The starting design is a 115-residue nanobody directed at a response regulator from Gammaproteobacteria, possibly a single domain of that protein.

Target: MRVLLVEDDPLLGEGVSHTLSREGMSSEWLKEGGNVVASLKHSSFDVLVLDLGLPDMDGIEVLNALRRQGHTLPVLILTARDDISDRVRGLDSGADDYLVKPFDIAELVARLRAWCDVTPVRSAVACRLDLSALIRQGAV

Starting design: QVQLQESGGGLVQPGGSLRLSCAASGSISSFYYMGWYRQPPGKQREWVATITKGGSTYYADSVKGRFAISRDNAKNTVYLQMNDLKPEDTAVYYCNASRRSRNSWGQGTQVTVSS

Structure prediction before any mutation:
């Protein structure tokens, strides 16, 4: 599974990136929303993890922009507790799930793994590969 | 709309065991995941365990090795087996299930671990 992570907090972003790597996922980490659409054009991603509280723009605007451009990849929103509102739940924003900060990174992994069962067959197979076997073989 | 109802909570001594059940009013086979959260007295709700549609299980570090999540699709029920219970496991336990952009929550069941 290839994850696009958009998170400006350096400790959280590093922690998530490290944990995803240990779980056999690859990730690309952006700290600003303005580069998301360009990254989706240059690389293939299976899922987007998108923080709403970005320094340059509203994360909902990023989501709306990528959907308008025809990107249909699953999106998991990261949000502060006081930002759980009609913007996320009551609006058809095109998001697929959300996690409220603070969250356990293992909880995020569980959510991403759950999506392997509903993603395209190629991505689902990649998500189920044994990380230890891939590391031992040097495939990752 | 799927309704979730937790049961199996109660008072137990430290080191004891309980099995929580979460009965769904409809089929659970279509959920991306189901899981358990807990809210200790005076604290924020925290994640406990998740089971995916494919059957993979995930646990918070504080319960790993002591708790086991499972499901029975024929009974539309998710279970949490809690072993070696400790006073810090005292909380209201909530069942959660998710379909794309739709989360369902139960009303909670109280677990109290006290000598």
């Amino acid at each position: 599974m290839r994850v696009l992570l958009v998170e400006d907090d350096p400790l959280l972003g590093e922690g998530v990136s490290h944990t995803l790597s240990r779980e056999g996922m690859s990730s690309e980490w952006l700290k600003e929303g303005g580069n998301v659409v360009a990254s989706l054009k240059h690389s293939s991603f299976d899922v987007l993890v998108l923080d709403l509280g970005l320094p340059d723009m509203d994360g909902i605007e990023v989501l709306n922009a990528l959907r308008r451009q025809g990107h249909t990849l699953p999106v998991l929103i990261l949000t502060a507790r006081d930002d759980i509102s009609d913007r996320v739940r009551g609006l058809d924003s095109g998001a697929d799930d959300y996690l409220v900060k603070p969250f356990d990174i293992a909880e995020l992994v569980a959510r991403l793994r759950a999506w392997c069962d509903v993603t395209p067959v190629r991505s689902a197979v990649a998500c189920r590969l044994d990380l230890s076997a891939l590391i031992r073989q040097g495939a990752v | 709309q799927v309704q979730l109802q937790e049961s199996g909570g109660g008072l137990v001594q430290p080191g004891g065991s309980l099995r929580l059940s979460c009965a769904a009013s409809g089929s659970i086979s279509s959920f991306y995941y189901m899981g358990w959260y807990r809210q200790p007295p005076g604290k924020q709700r925290e994640w406990v365990a998740t089971i995916t549609k494919g059957g993979s299980t995930y646990y918070a570090d504080s319960v790993k090795g002591r708790f086991a999540i499972s499901r029975d699709n024929a009974k539309n029920t998710v279970y949490l087996q809690m072993n070696d219970l400790k006073p810090e496991d005292t909380a209201v336990y909530y069942c959660n299930a998710s379909r794309r952009s739709r989360n369902s929550w139960g009303q909670g069941t109280q677990v109290t671990v006290s000598s």

Numbering runs sequentially along each chain and follows no antibody scheme. All structures and outcomes here are computed, and none is confirmed by experiment.

The nanobody lies mainly along a target helix. Its CDR1 Tyr33 hydrogen-bonds to target Asp97 and Arg111, framework Tyr37 to Glu107 and Arg111, and framework Trp47 rests on Asp104, Ala106 and Glu107. CDR2 covers target Ala110, Arg113 and Ala114, while CDR3 reaches the loop around Asp96. This is the first working design, the reference that each trial modifies and is compared with.

## Trial 1: S98Y

Binder Ser98 in CDR3, which only grazes target Asp97, becomes tyrosine. The variant ranks far lower and has no reliable binding pose. There may be too little room here for a rigid ring.

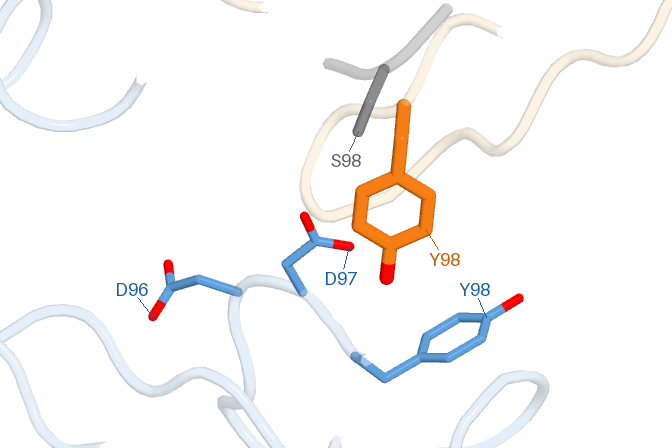
S98Y on the earlier pose near target Asp96, Asp97 and Tyr98, with the old side chain gray, the new one orange and target residues blue. Here and below, any dashes link polar atoms that lie close in one sampled model; the description keeps to bonds found in a majority of the models.

## Trial 2: Y58W

Tryptophan replaces CDR2 Tyr58, which lies against target Ala110 and Arg113. Predicted binding is much weaker, and the nanobody's placement becomes uncertain. The larger ring may fit poorly against the helix.

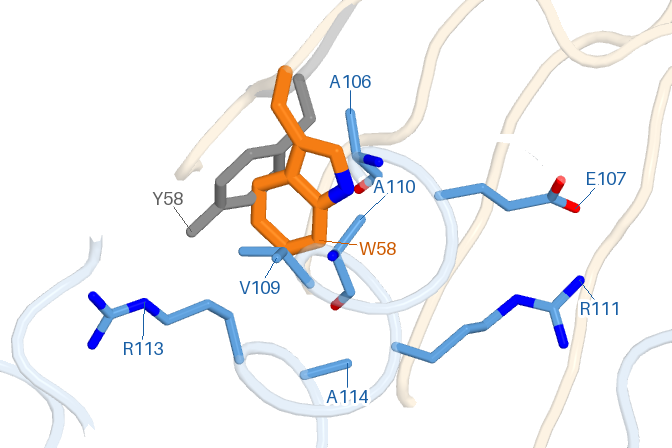
Y58W on the earlier pose, beside target Ala110 and Arg113.

## Trial 3: T52L

CDR2 Thr52 rests on target Ala114, and this mutation makes it a larger, nonpolar leucine. The design ranks lower. No dependable pose emerges, so contacts cannot explain why.

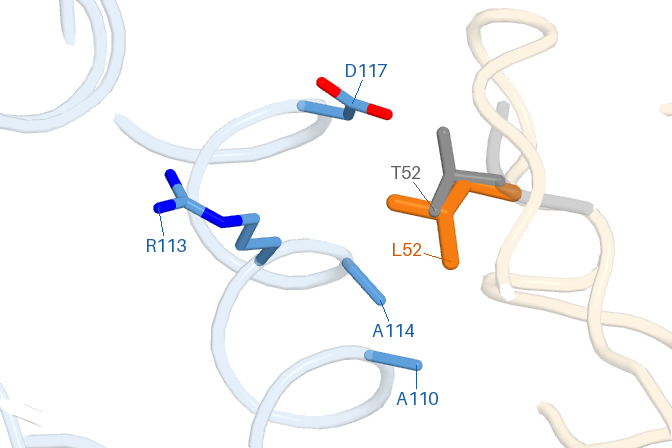
T52L near target Arg113, Ala114 and Asp117.

## Trial 4: Y33Q

Glutamine takes the place of binder Tyr33, which hydrogen-bonds to target Asp97 and Arg111 and packs against both, as well as Ala114. The mutation is predicted to be severely damaging, leaving the pose unresolved. Glutamine can form hydrogen bonds, but probably lacks the ring's reach and packing surface.

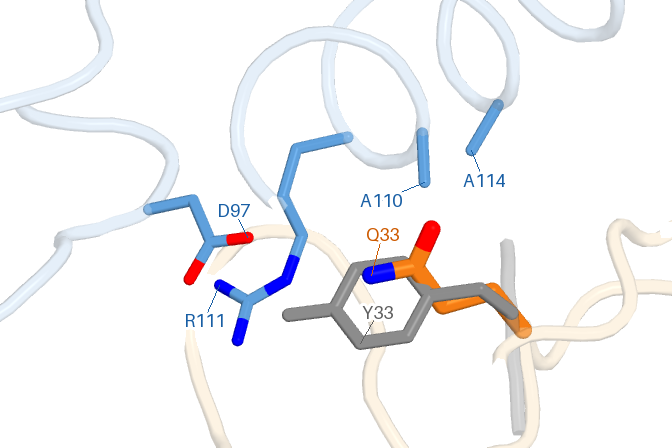
Y33Q on the earlier pose, facing target Asp97, Arg111 and Ala114.

## Trial 5: Y32F, T52R, S98P, S101R

Four binder residues change. Tyr32 touches target Trp115 and Val118, Thr52 meets Ala114, Ser98 brushes Asp97, and Ser101 hydrogen-bonds to the backbone of Ala95 and Asp96. The combination ranks far lower, without a convincing pose. Arginine near target Arg113 or a stiffening proline could be unfavorable, but neither is isolated.

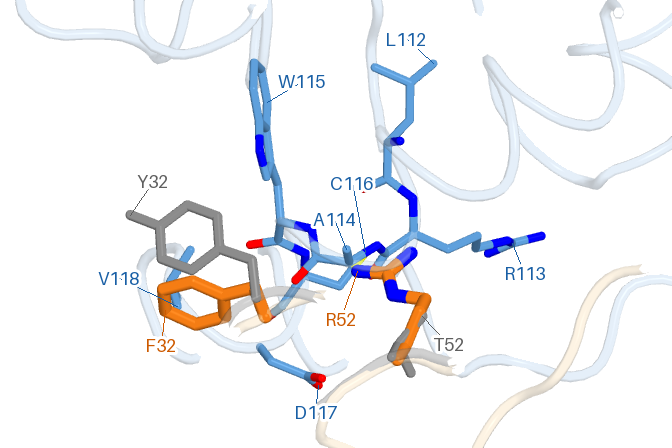
Y32F and T52R on the earlier pose, by target Ala114, Trp115 and Val118.

## Trial 6: Y32S, T52S, Y58K, Y59F

Binder Tyr32, Thr52 and Tyr58 line the target helix from Ala110 to Val118, while Tyr59 skims target Ala106. Changing all four makes predicted binding far weaker, with no trustworthy placement. Lost packing surface is a plausible shared cause.

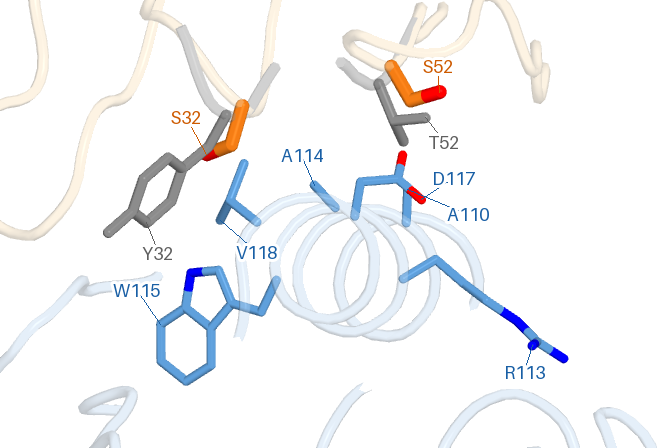
Y32S and T52S beside target Ala114, Trp115 and Val118.

## Trial 7: Y32L

CDR1 Tyr32, which sits against target Trp115 and Val118, becomes leucine. The variant ranks higher and becomes the working design. Leucine keeps both contacts, suggesting that a smaller, wholly nonpolar side chain suits this hydrophobic patch.

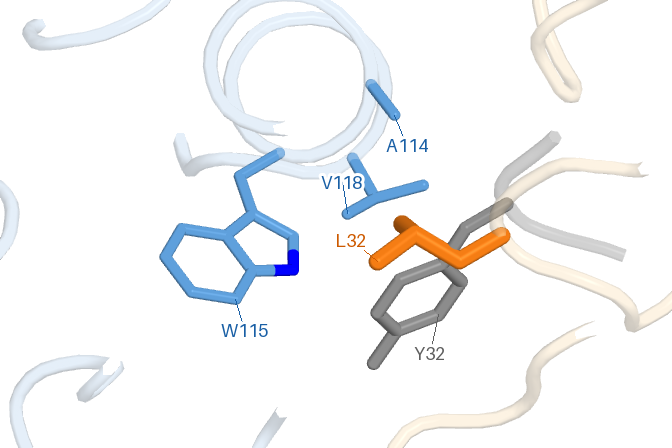
Y32L with target Ala114, Trp115 and Val118.

## Trial 8: T52F, G54F, Y58T, R100K

Binder Thr52 now touches target Ala114 and Asp117, hydrogen-bonding to the latter, as does the Gly54 backbone. Binder Tyr58 covers target Ala110 and Arg113, and CDR3 Arg100 forms a salt bridge with Asp96. Together, the four mutations are predicted to be highly damaging, and the pose is uncertain. Two new rings may crowd CDR2, though the individual effects cannot be separated.

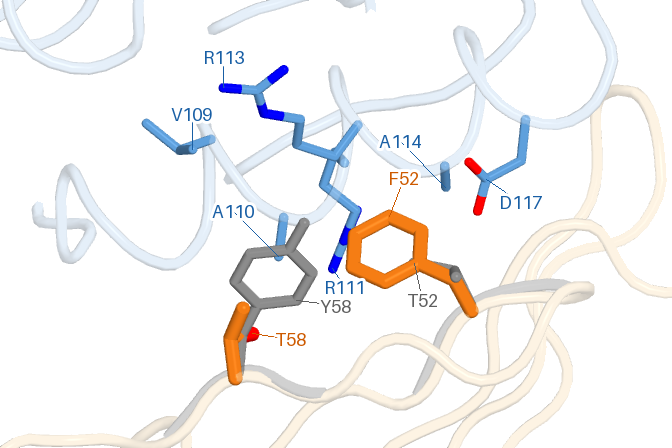
T52F and Y58T on the earlier pose, along target Ala110, Arg113, Ala114 and Asp117.

## Trial 9: T52H

Binder Thr52, beside target Ala114 and Asp117, changes to histidine. This design ranks far lower and cannot be placed reliably. A flat, polar ring may be awkward so close to the helix.

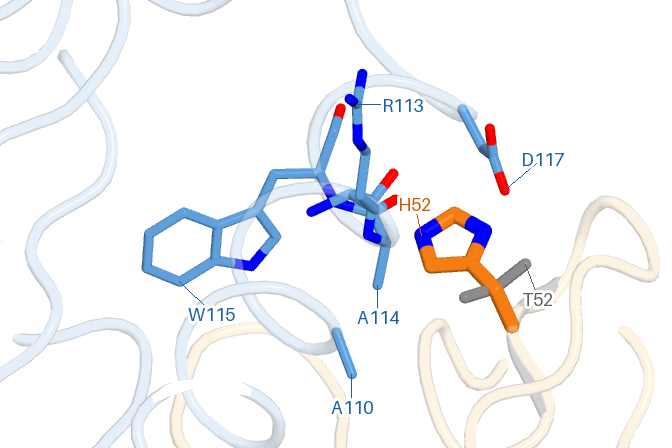
T52H on the earlier pose, near target Ala114 and Asp117.

## Trial 10: T52L

Leucine again replaces binder Thr52, now with Leu32 present, removing the hydroxyl that can bond to target Asp117. Predicted binding is stronger, and the mutation is carried forward. Leu52 nestles against target Arg113 and Ala114, plausibly using the nonpolar stretch of the arginine side chain. The same mutation ranks lower alongside Tyr32, so its value appears to depend on the residue at binder position 32.

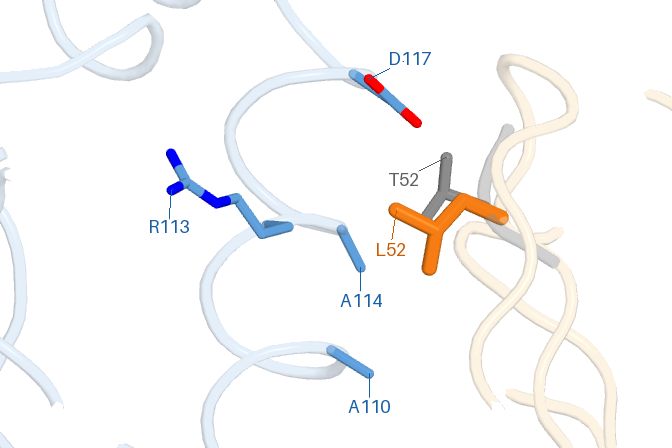
T52L among target Ala110, Arg113, Ala114 and Asp117.

## Trial 11: S56G, S98M, S101G, N103H

In the working design, Ser56 and Ser98 make no persistent target contact. Binder Ser101 grazes target Leu91, Ala95 and Asp96, and Asn103 leans on target Tyr98. The four mutations are predicted to be advantageous as a set, and all are kept.

Met98 now touches target Asp97, Gly101 forms a backbone-to-backbone hydrogen bond with Asp96, and His103 hydrogen-bonds to Asp97 while still resting on target Tyr98. Gly56 has no lasting contact. Elsewhere, binder Leu32 gains packing against target Ala114 and Trp115, while Tyr33 loses it against Ala114. A closer CDR3 fit probably helps, but no single mutation can take the credit.

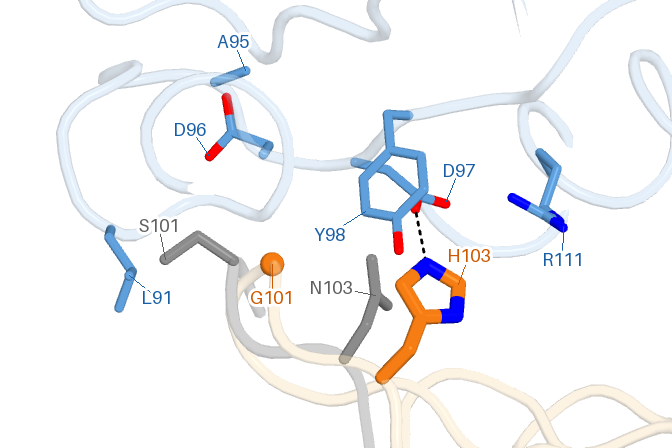
S101G and N103H by target Asp96, Asp97 and Tyr98.

## Trial 12: K53R

CDR2 Lys53, in slight contact with target Asp117 and Val118, becomes arginine. The ranking hardly moves, so lysine stays. Arginine makes the same glancing contacts, as might be expected of a charge-preserving swap at the rim.

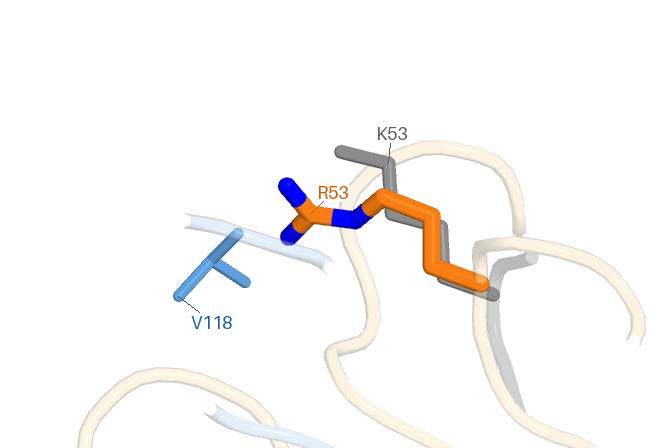
K53R near target Val118.

## Trial 13: L52I

Binder Leu52, against target Arg113 and Ala114, gives way to isoleucine. The swap is predicted to be tolerated, with no clear gain, and leucine is retained. Isoleucine keeps both contacts and adds target Asp117, so either branching pattern seems to fit.

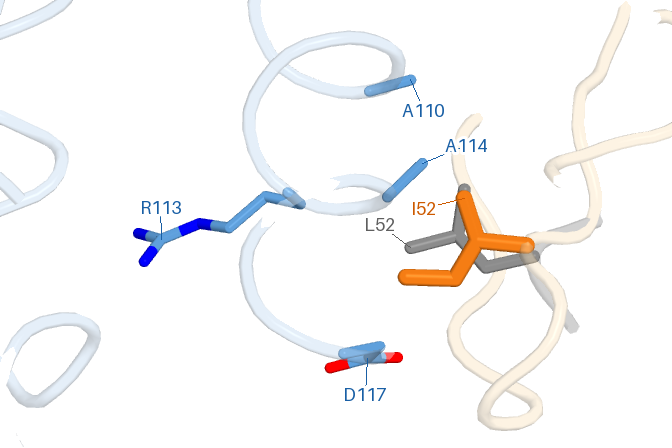
L52I beside target Arg113, Ala114 and Asp117.

## Trial 14: R99E

This mutation reverses the charge of CDR3 Arg99, which has no consistent partner on the target. Predicted binding is essentially unchanged, and the working design stands. Glutamate finds no partner either, which probably explains why the charge matters little.

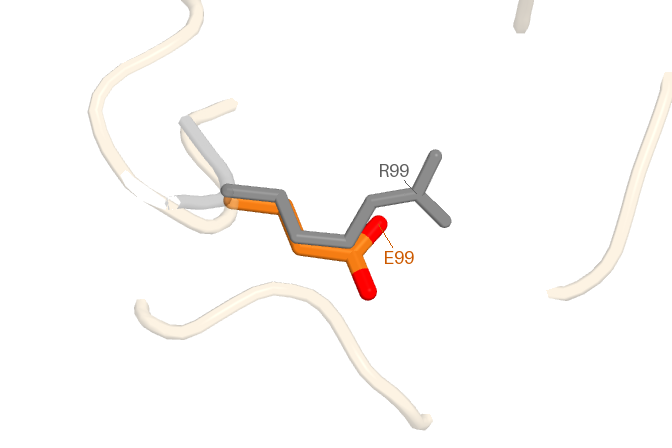
R99E, with no target residue close enough to draw.

## Trial 15: G101N

Asparagine replaces binder Gly101, whose backbone hydrogen-bonds to that of target Asp96. The two designs rank about equally, and glycine remains. Asn101 packs against Asp96 without that bond, so one interaction may offset the other.

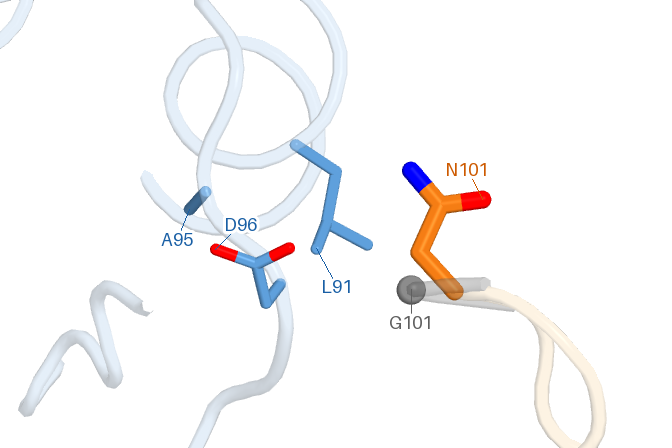
G101N near target Leu91, Ala95 and Asp96.

## Trial 16: L52S, Y58H, M98T, H103N

Binder Leu52 and Tyr58 cover target Ala110, Arg113 and Ala114, while Met98 and His103 engage target Asp97 and Tyr98. With all four made smaller, the design ranks far lower and has no well-defined pose. Thinning two contact patches at once is a likely cause, though each mutation's share is unknown.

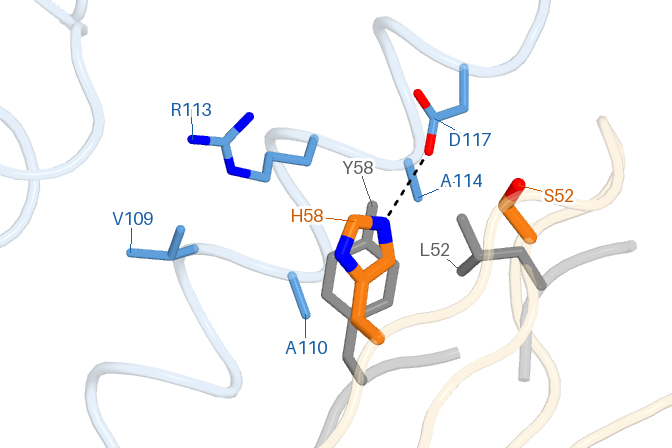
L52S and Y58H with target Ala110, Arg113 and Ala114.

## What the predictions favor

The best design is that of trial 11, carrying Y32L, T52L, S56G, S98M, S101G and N103H. It ranks far higher than the start, and its interface is predicted with confidence.

Final design: QVQLQESGGGLVQPGGSLRLSCAASGSISSFLYMGWYRQPPGKQREWVATILKGGGTYYADSVKGRFAISRDNAKNTVYLQMNDLKPEDTAVYYCNAMRRGRHSWGQGTQVTVSS

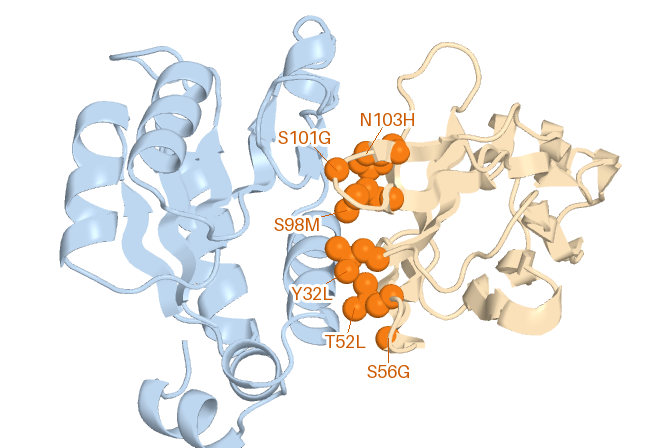
The final complex, with the target pale blue, the binder pale orange and side chains that differ from the start as orange spheres.

Along the target helix, the predictions favor medium-sized aliphatic side chains: binder Leu32 against target Ala114, Trp115 and Val118 and, with Leu32 in place, leucine or isoleucine at position 52 against Arg113 and Ala114. They favor keeping tyrosine at binder position 33, where it bridges target Asp97 and Arg111, and at 58, over Ala110 and Arg113. Binder Tyr37, Trp47 and Thr50 also carry the modelled interface, although no trial tests them.

Around target Asp96, Asp97 and Tyr98, the favored CDR3 combines a flexible Met98, a backbone hydrogen bond from Gly101 and a hydrogen-bonding His103. The binder tolerates arginine at 53, glutamate at 99 and asparagine at 101 without predicted gain.

The predictions argue against glutamine at binder position 33, histidine at 52, tryptophan at 58 and tyrosine at 98, and against changing several helix-facing residues together. Each verdict belongs to the design in which it is tested, so a rejected mutation can merit another trial once a nearby contact has changed.